# Nanobody substitutions against an Amnibacterium cupin domain

The target was the (S)-ureidoglycine aminohydrolase cupin domain-containing protein from Amnibacterium.

Target sequence: MAVWSASSVAIDLEPVGTAEGEQFAGATDLGDFGDGSFGVWTITEGVSTDVEADEVSVILAGRGSVEDLDTGAVVQLTAGTVLRLAAGVRTRWTITEPIRKVYVVR

Starting nanobody, numbered sequentially: EVQLVESGGGLVQPGGSLRLSCAASGFTFEWYRMSWVRQAPGKGLEWVSYINDDGSYTNYADSVKGRFTISRDNSKNTLYLQMNSLRAEDTASYYCARLQGHLFLVTVWGQGTLVTVSS

The predicted pose of the binder on its target:
């Protein structure tokens, strides 16, 4: 049995932003889960796009939105939001308060 | 089929230069962040450089900063690494890597191109 406090896991940040400004993100991988892994991820304010990996995650803190660029659907991000991201989906993340999330990815 | 193919490696003297290319095919190259990663003989993988999808942001490992330049041409589906002021410790196989997701997972690797820096 292992236990962590997701709100306090230390995470080292790296620059990941777009030309609009610098944005920082990082993750601490907590271990394997089946074929994938789980951990805690954080990102600072800014706008970024991505092609997603196969992921389930829960937002612990922060605010923003994520747009599915293929369908136009927009999801608001607040504490308690649960995300299901299919591998290959194109997204745009607009972060207005730093996000912290617990993820499982494969 | 999704592929990354590196070229441009070779033997070079210390202080010399090489330009690596990575040709991408089978996917929409301009949607993906990319990296260069190297592996010295008998060593683990070392991240070298990162470039975002449109090329507007780049970053480098401290060991290569100021000497190496990553770039991309999305119209040619090609990633580049210009390596200047080469040193013996830069000797390695250099791999082009496609990154996916918020965790920058490498989902496609190239086969690598060998750079040897020797007098």
């Amino acid at each position: 049995m292992a236990v962590w406090s997701a709100s306090s896991v230390a995470i080292d940040l790296e620059p990941v932003g777009t030309a609009e400004g610098e944005q920082f993100a990082g993750a601490t991988d907590l271990g394997d889960f089946g074929d994938g892994s789980f951990g805690v991820w954080t990102i600072t304010e800014g706008v970024s796009t991505d092609v997603e990996a196969d992921e389930v995650s829960v937002i612990l803190a922060g605010r923003g939105s994520v747009e599915d660029l293929d369908t136009g659907a927009v999801v608001q991000l607040t504490a308690g939001t649960v995300l299901r991201l299919a591998a290959g989906v194109r997204t745009r993340w607009t972060i207005t308060e730093p996000i912290r999330k617990v993820y499982v990815v494969r | 089929e999704v592929q990354l193919v590196e070229s441009g490696g070779g033997l070079v003297q210390p202080g010399g230069s090489l330009r690596l290319s990575c040709a991408a095919s089978g996917f929409t190259f301009e949607w993906y962040r990319m990296s260069w990663v190297r592996q010295a003989p008998g060593k683990g993988l070392e991240w070298v450089s990162y470039i975002n999808d449109d090329g507007s942001y780049t970053n480098y490992a401290d060991s290569v900063k100021g000497r190496f330049t990553i770039s991309r041409d999305n119209s040619k589906n090609t990633l580049y690494l210009q390596m200047n002021s080469l040193r013996a410790e830069d000797t390695a196989s250099y791999y082009c890597a496609r990154l996916q997701g918020h965790l920058f997972l490498v989902t496609v690797w190239g086969q690598g191109t060998l750079v040897t820096v020797s007098s």

All structures and effects on binding described here were computed, not measured.

## CDR3 and its neighboring loops

The first candidate, L103K in CDR3, left predicted affinity essentially unchanged. Leucine had rested against target W41, Y103 and V105. Lysine kept the latter two and gained a salt bridge to target D29, perhaps offsetting the lost W41 contact. The starting design remained the running best.

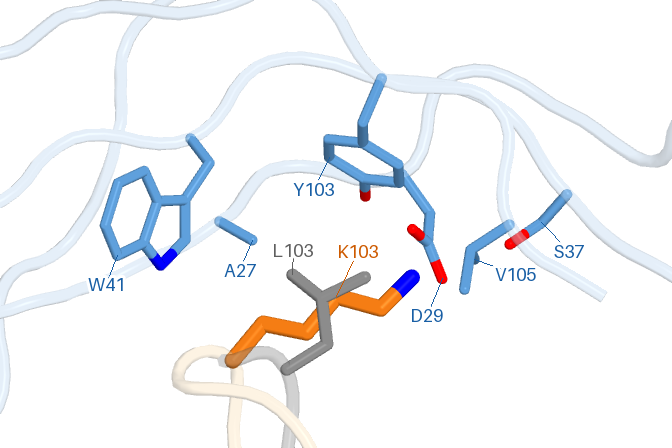
L103K near target D29, W41, Y103 and V105, with the old side chain gray, the new one orange and target residues blue. Throughout, dashed lines are the polar contacts of just the one model drawn; only those that persist from model to model count as bonds in the text.

Y32R in CDR1, paired with F104W in CDR3, came out behind in the prediction and was dropped. Arginine still touched target V51, as tyrosine had, but tryptophan lay against target A27 and Y103 instead of V16. The larger ring may have shifted the loop, although neither substitution was tested alone.

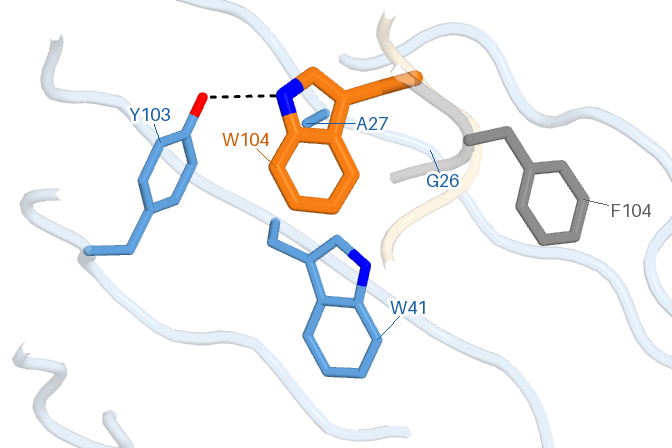
F104W near target A27, W41 and Y103, with the old binder overlaid on the new pose.

Combining Y50D in CDR2 with Q100T in CDR3 made no appreciable difference to predicted affinity, and neither was kept. Binder position 50 had no consistent contact before or after. Threonine only grazed the target, giving up glutamine's hydrogen bond to the target E52 backbone, while binder H102 gained contacts with target I43 and S48.

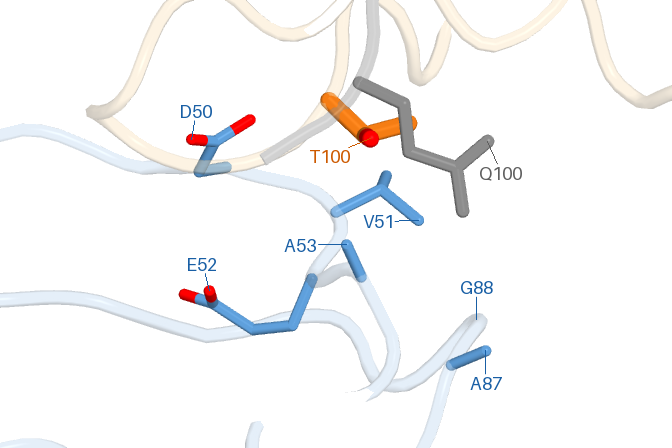
Q100T beside target D50, V51, E52 and A53.

With Y57V in CDR2 and H102L in CDR3, predicted affinity increased sharply, making this candidate the running best. Valine touched target G17 and T18, whereas tyrosine had touched P15. Leucine retained histidine's backbone hydrogen bonds to target W41 and D50, lost its bond to E52, and nestled against target W41 and Y103. A nonpolar side chain plausibly suited these aromatic neighbors, but the gain belonged to the pair.

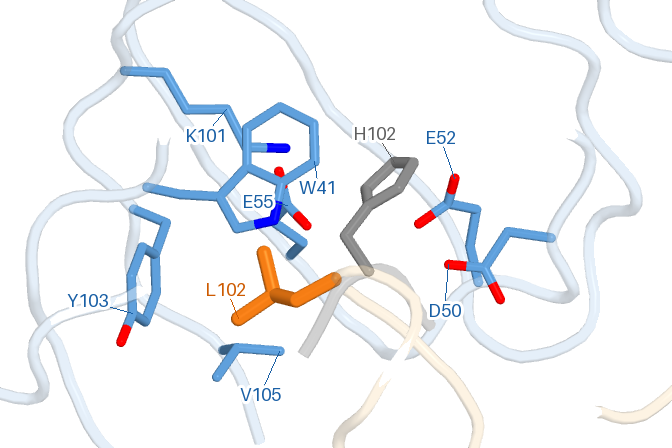
H102L among target W41, D50, E52 and Y103.

## CDR1 and CDR2 along the target's loop and strand

R33Y in CDR1 was expected to enhance affinity and became the new running best. Arginine had hydrogen-bonded to the backbone of target V16 and T49, having lost its salt bridge to target D50 in the previous step. Tyrosine leaned on target V16 and bonded to the G17 backbone, while binder Y50 gained contacts with target E14 and P15. With the charge unpaired, a ring offering both nonpolar surface and a hydroxyl probably fitted better.

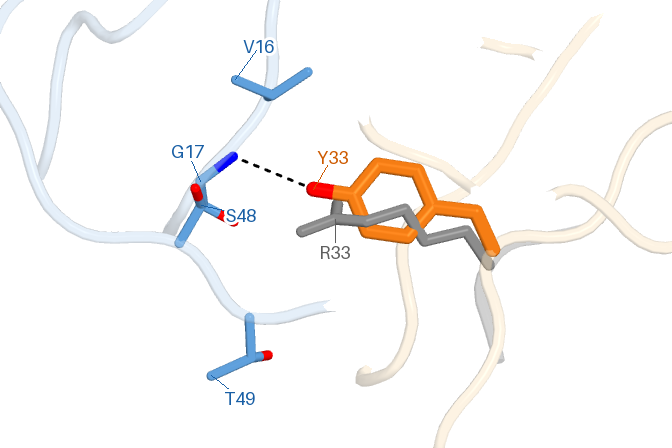
R33Y near target V16, G17 and T49.

The prediction put D53N in CDR2 level with the running best, so aspartate stayed. Asparagine preserved the hydrogen bond to target T49 and added one to its backbone. This suggested that the negative charge was dispensable here.

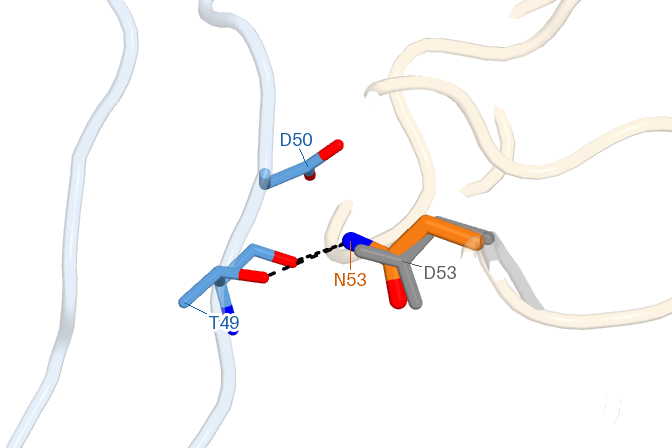
D53N beside target T49 and D50.

A candidate carrying Y32Q in CDR1 and N52R in CDR2 fell far behind in the prediction and was discarded. Tyrosine had covered target V51, and asparagine had hydrogen-bonded to the target G17 backbone. The new complex could not be modelled reliably, so its contacts offered no explanation.

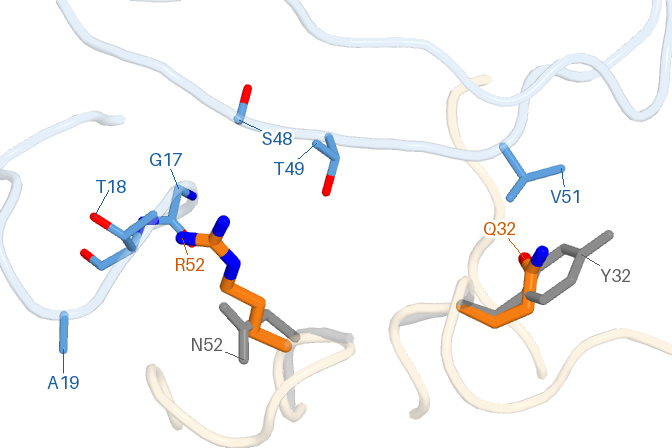
N52R and Y32Q near target G17, T18 and V51, with the variant overlaid on the earlier design's pose.

## CDR3 against the target's strands

L103K, tried on the updated running best, again left predicted affinity about where it was and was not adopted. Like leucine, lysine touched target W41 and Y103, though it exchanged V105 for A27. Its charge paired with target E55 but also approached target K101, so attraction and repulsion may have cancelled.

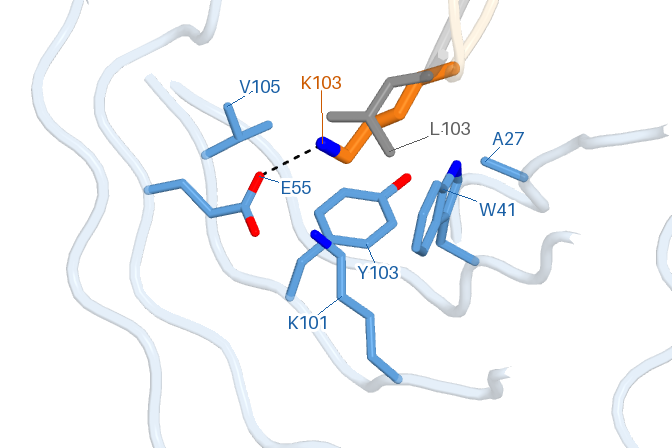
L103K among target W41, E55, K101 and Y103.

Predicted affinity decreased with F104D, which was rejected. Phenylalanine had lain against target E14 and V16. Aspartate instead hydrogen-bonded to target Y103 and sat close to the like-charged target E55. Lost nonpolar contact and charge repulsion probably both contributed.

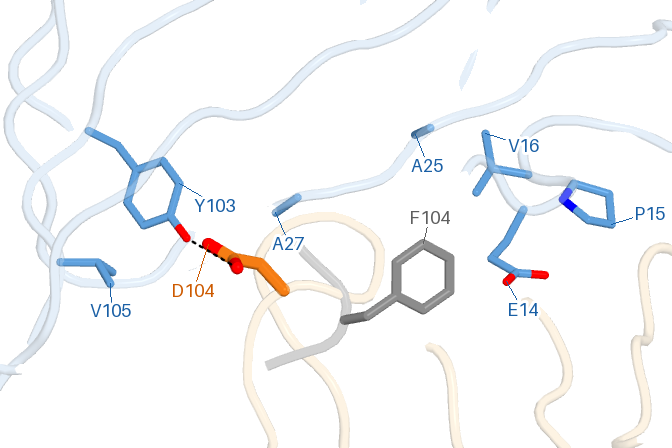
F104D near target E14, V16 and Y103.

L105P was expected to reduce affinity greatly, and leucine was retained. It had met target V105, whereas proline found no lasting partner. Binder Q100 also lost its hydrogen bonds to target D50 and E52. Proline restricts the backbone and lacks an amide hydrogen, so it may have disturbed CDR3 beyond removing a contact.

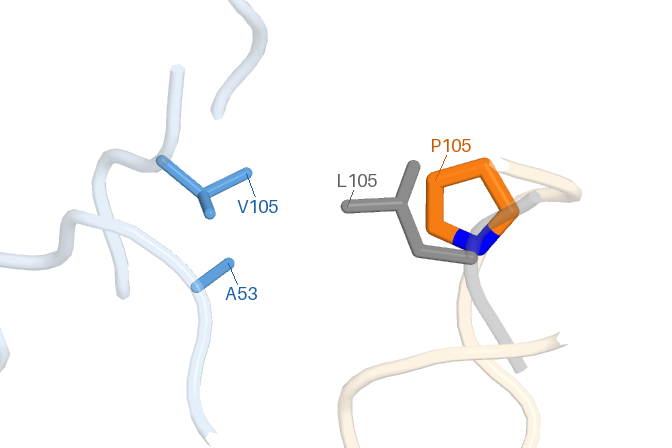
L105P near target A53 and V105.

## Where CDR3 meets the other loops

Together, N52H in CDR2 and L103I in CDR3 caused a large decrease in predicted affinity, and both were dropped. Histidine kept asparagine's bond to the target G17 backbone and also engaged V16, but binder Y33 lost its hold on both residues. Isoleucine touched target E14 and V16 in place of leucine's W41, Y103 and V105. Crowding by histidine or isoleucine's branching near the backbone could have prompted this rearrangement.

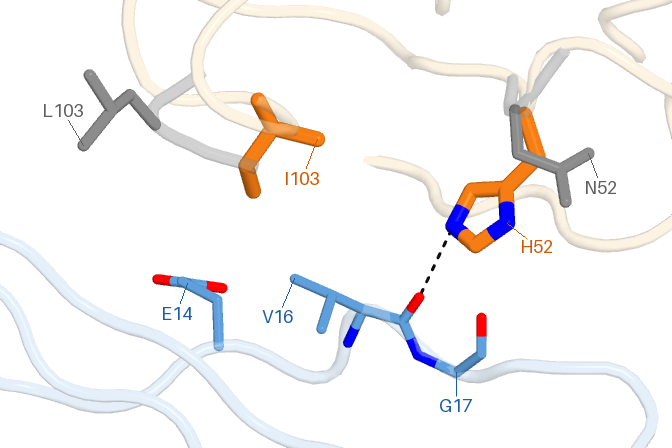
L103I and N52H near target E14, V16 and G17, with the old binder overlaid on the new pose.

The CDR3 pair Q100E and F104H came out behind in the prediction and went no further. Glutamine had hydrogen-bonded to target D50 and E52, while glutamate hardly reached them, possibly repelled by their charge. Histidine left phenylalanine's partners, target E14 and V16, for A27 and Y103. Either substitution could have been responsible.

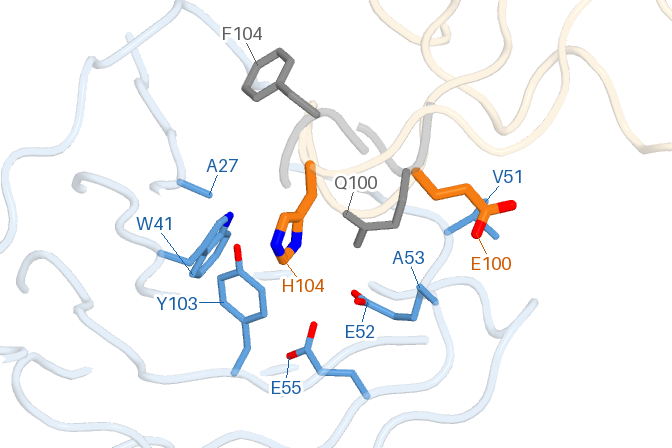
F104H and Q100E near target A27, E52 and Y103.

For Y33T in CDR1 with G101H in CDR3, predicted affinity decreased steeply, leaving the running best in place. The short threonine lost tyrosine's contacts with target V16 and G17. Histidine kept glycine's backbone bond to target D50 and touched V16 itself, which apparently did not compensate. Their separate effects remained unknown.

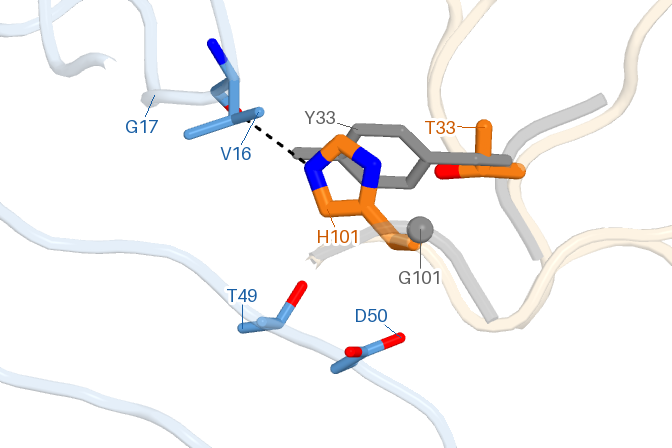
G101H and Y33T near target V16, G17 and D50.

W31V in CDR1 and L103A in CDR3 were jointly expected to reduce affinity and were not carried forward. Valine kept tryptophan's contact with target V51 but lost R90. Alanine merely brushed target W41, where leucine had also reached Y103 and V105. Both smaller side chains probably buried less surface.

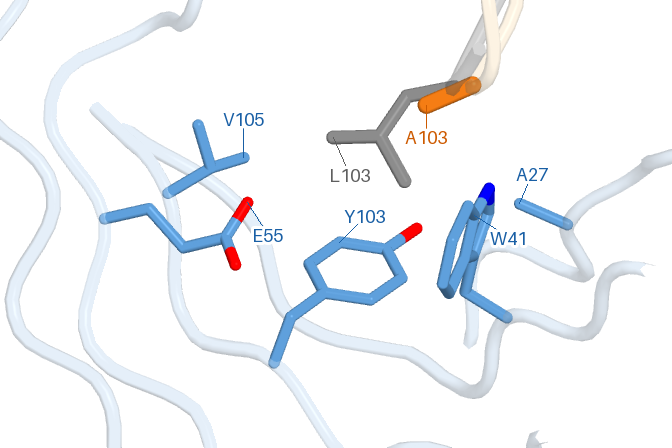
L103A near target W41, Y103 and V105.

## The CDR2 edge

D53E with S56L came out ahead in the prediction and took over as the running best. Glutamate maintained aspartate's hydrogen bond to target T49. Leucine gave up serine's backbone bond and contact with target A19 and only skimmed T18 and E20, while binder V57 shifted from target T18 to A19. These contacts did not clearly explain the gain.

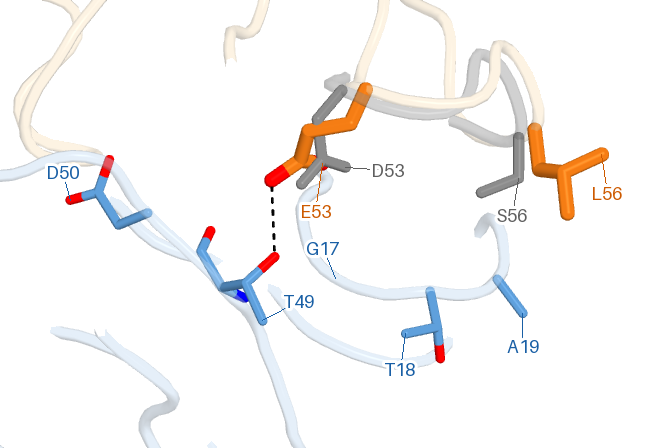
S56L and D53E near target T18, A19 and T49.

E53A with L56R produced a large drop in predicted affinity, and the pair was rejected. Alanine could not supply glutamate's side-chain hydrogen bond to target T49, and arginine put a charge where leucine had made little contact. No dependable binding arrangement emerged, so the cause stayed uncertain.

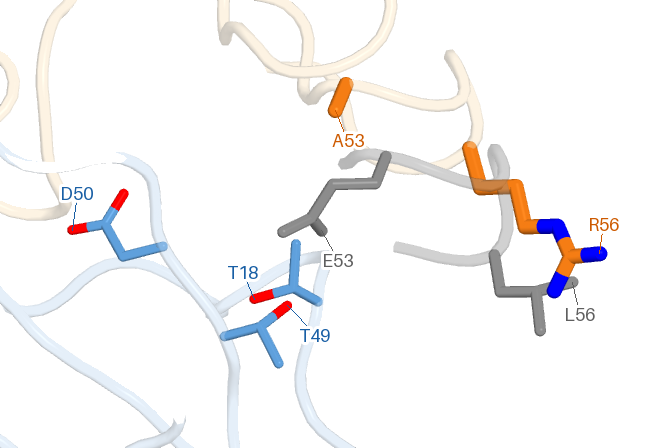
E53A and L56R near target T18, T49 and D50.

## What the target wants from a binder

The best design overall carried R33Y, D53E, S56L, Y57V and H102L. It came out far ahead of the start in the prediction, with a confidently modelled interface.

Final sequence: EVQLVESGGGLVQPGGSLRLSCAASGFTFEWYYMSWVRQAPGKGLEWVSYINEDGLVTNYADSVKGRFTISRDNSKNTLYLQMNSLRAEDTASYYCARLQGLLFLVTVWGQGTLVTVSS

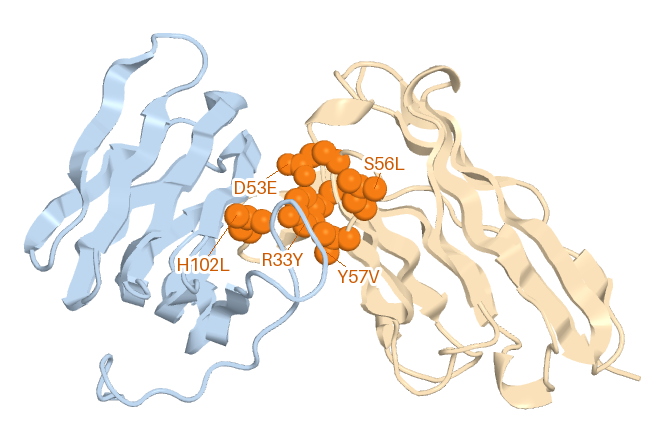
The whole final complex, with the target pale blue, the binder pale orange and side chains that differ from the start as orange spheres.

The predictions favored a largely nonpolar CDR3 anchored by backbone hydrogen bonds from binder G101 and L102 to target D50, and from L102 to target W41. Binder L102 and L103 lay against target W41, F104 covered target E14 and V16, and L105 met target V105. Binder position 103 also accepted lysine, which found an acidic partner both times.

In CDR1, they favored tyrosine at 33, against target V16 and G17, and the aromatic W31 and Y32 were retained over target V51. In CDR2, the preferred design had asparagine at 52 bonding to the target G17 backbone, and valine at 57 against target P15, V16 and A19. A hydrogen-bonding side chain at binder position 53 engaged target T49, with leucine nearby at 56.

The clearest things to avoid, according to the predictions, were proline at binder position 105 and aspartate at 104. Other replacements of binder F104, larger residues at 52 or 101, and smaller ones at 31, 33 or 103 also fared worse, but only in pairs, so those warnings were less certain.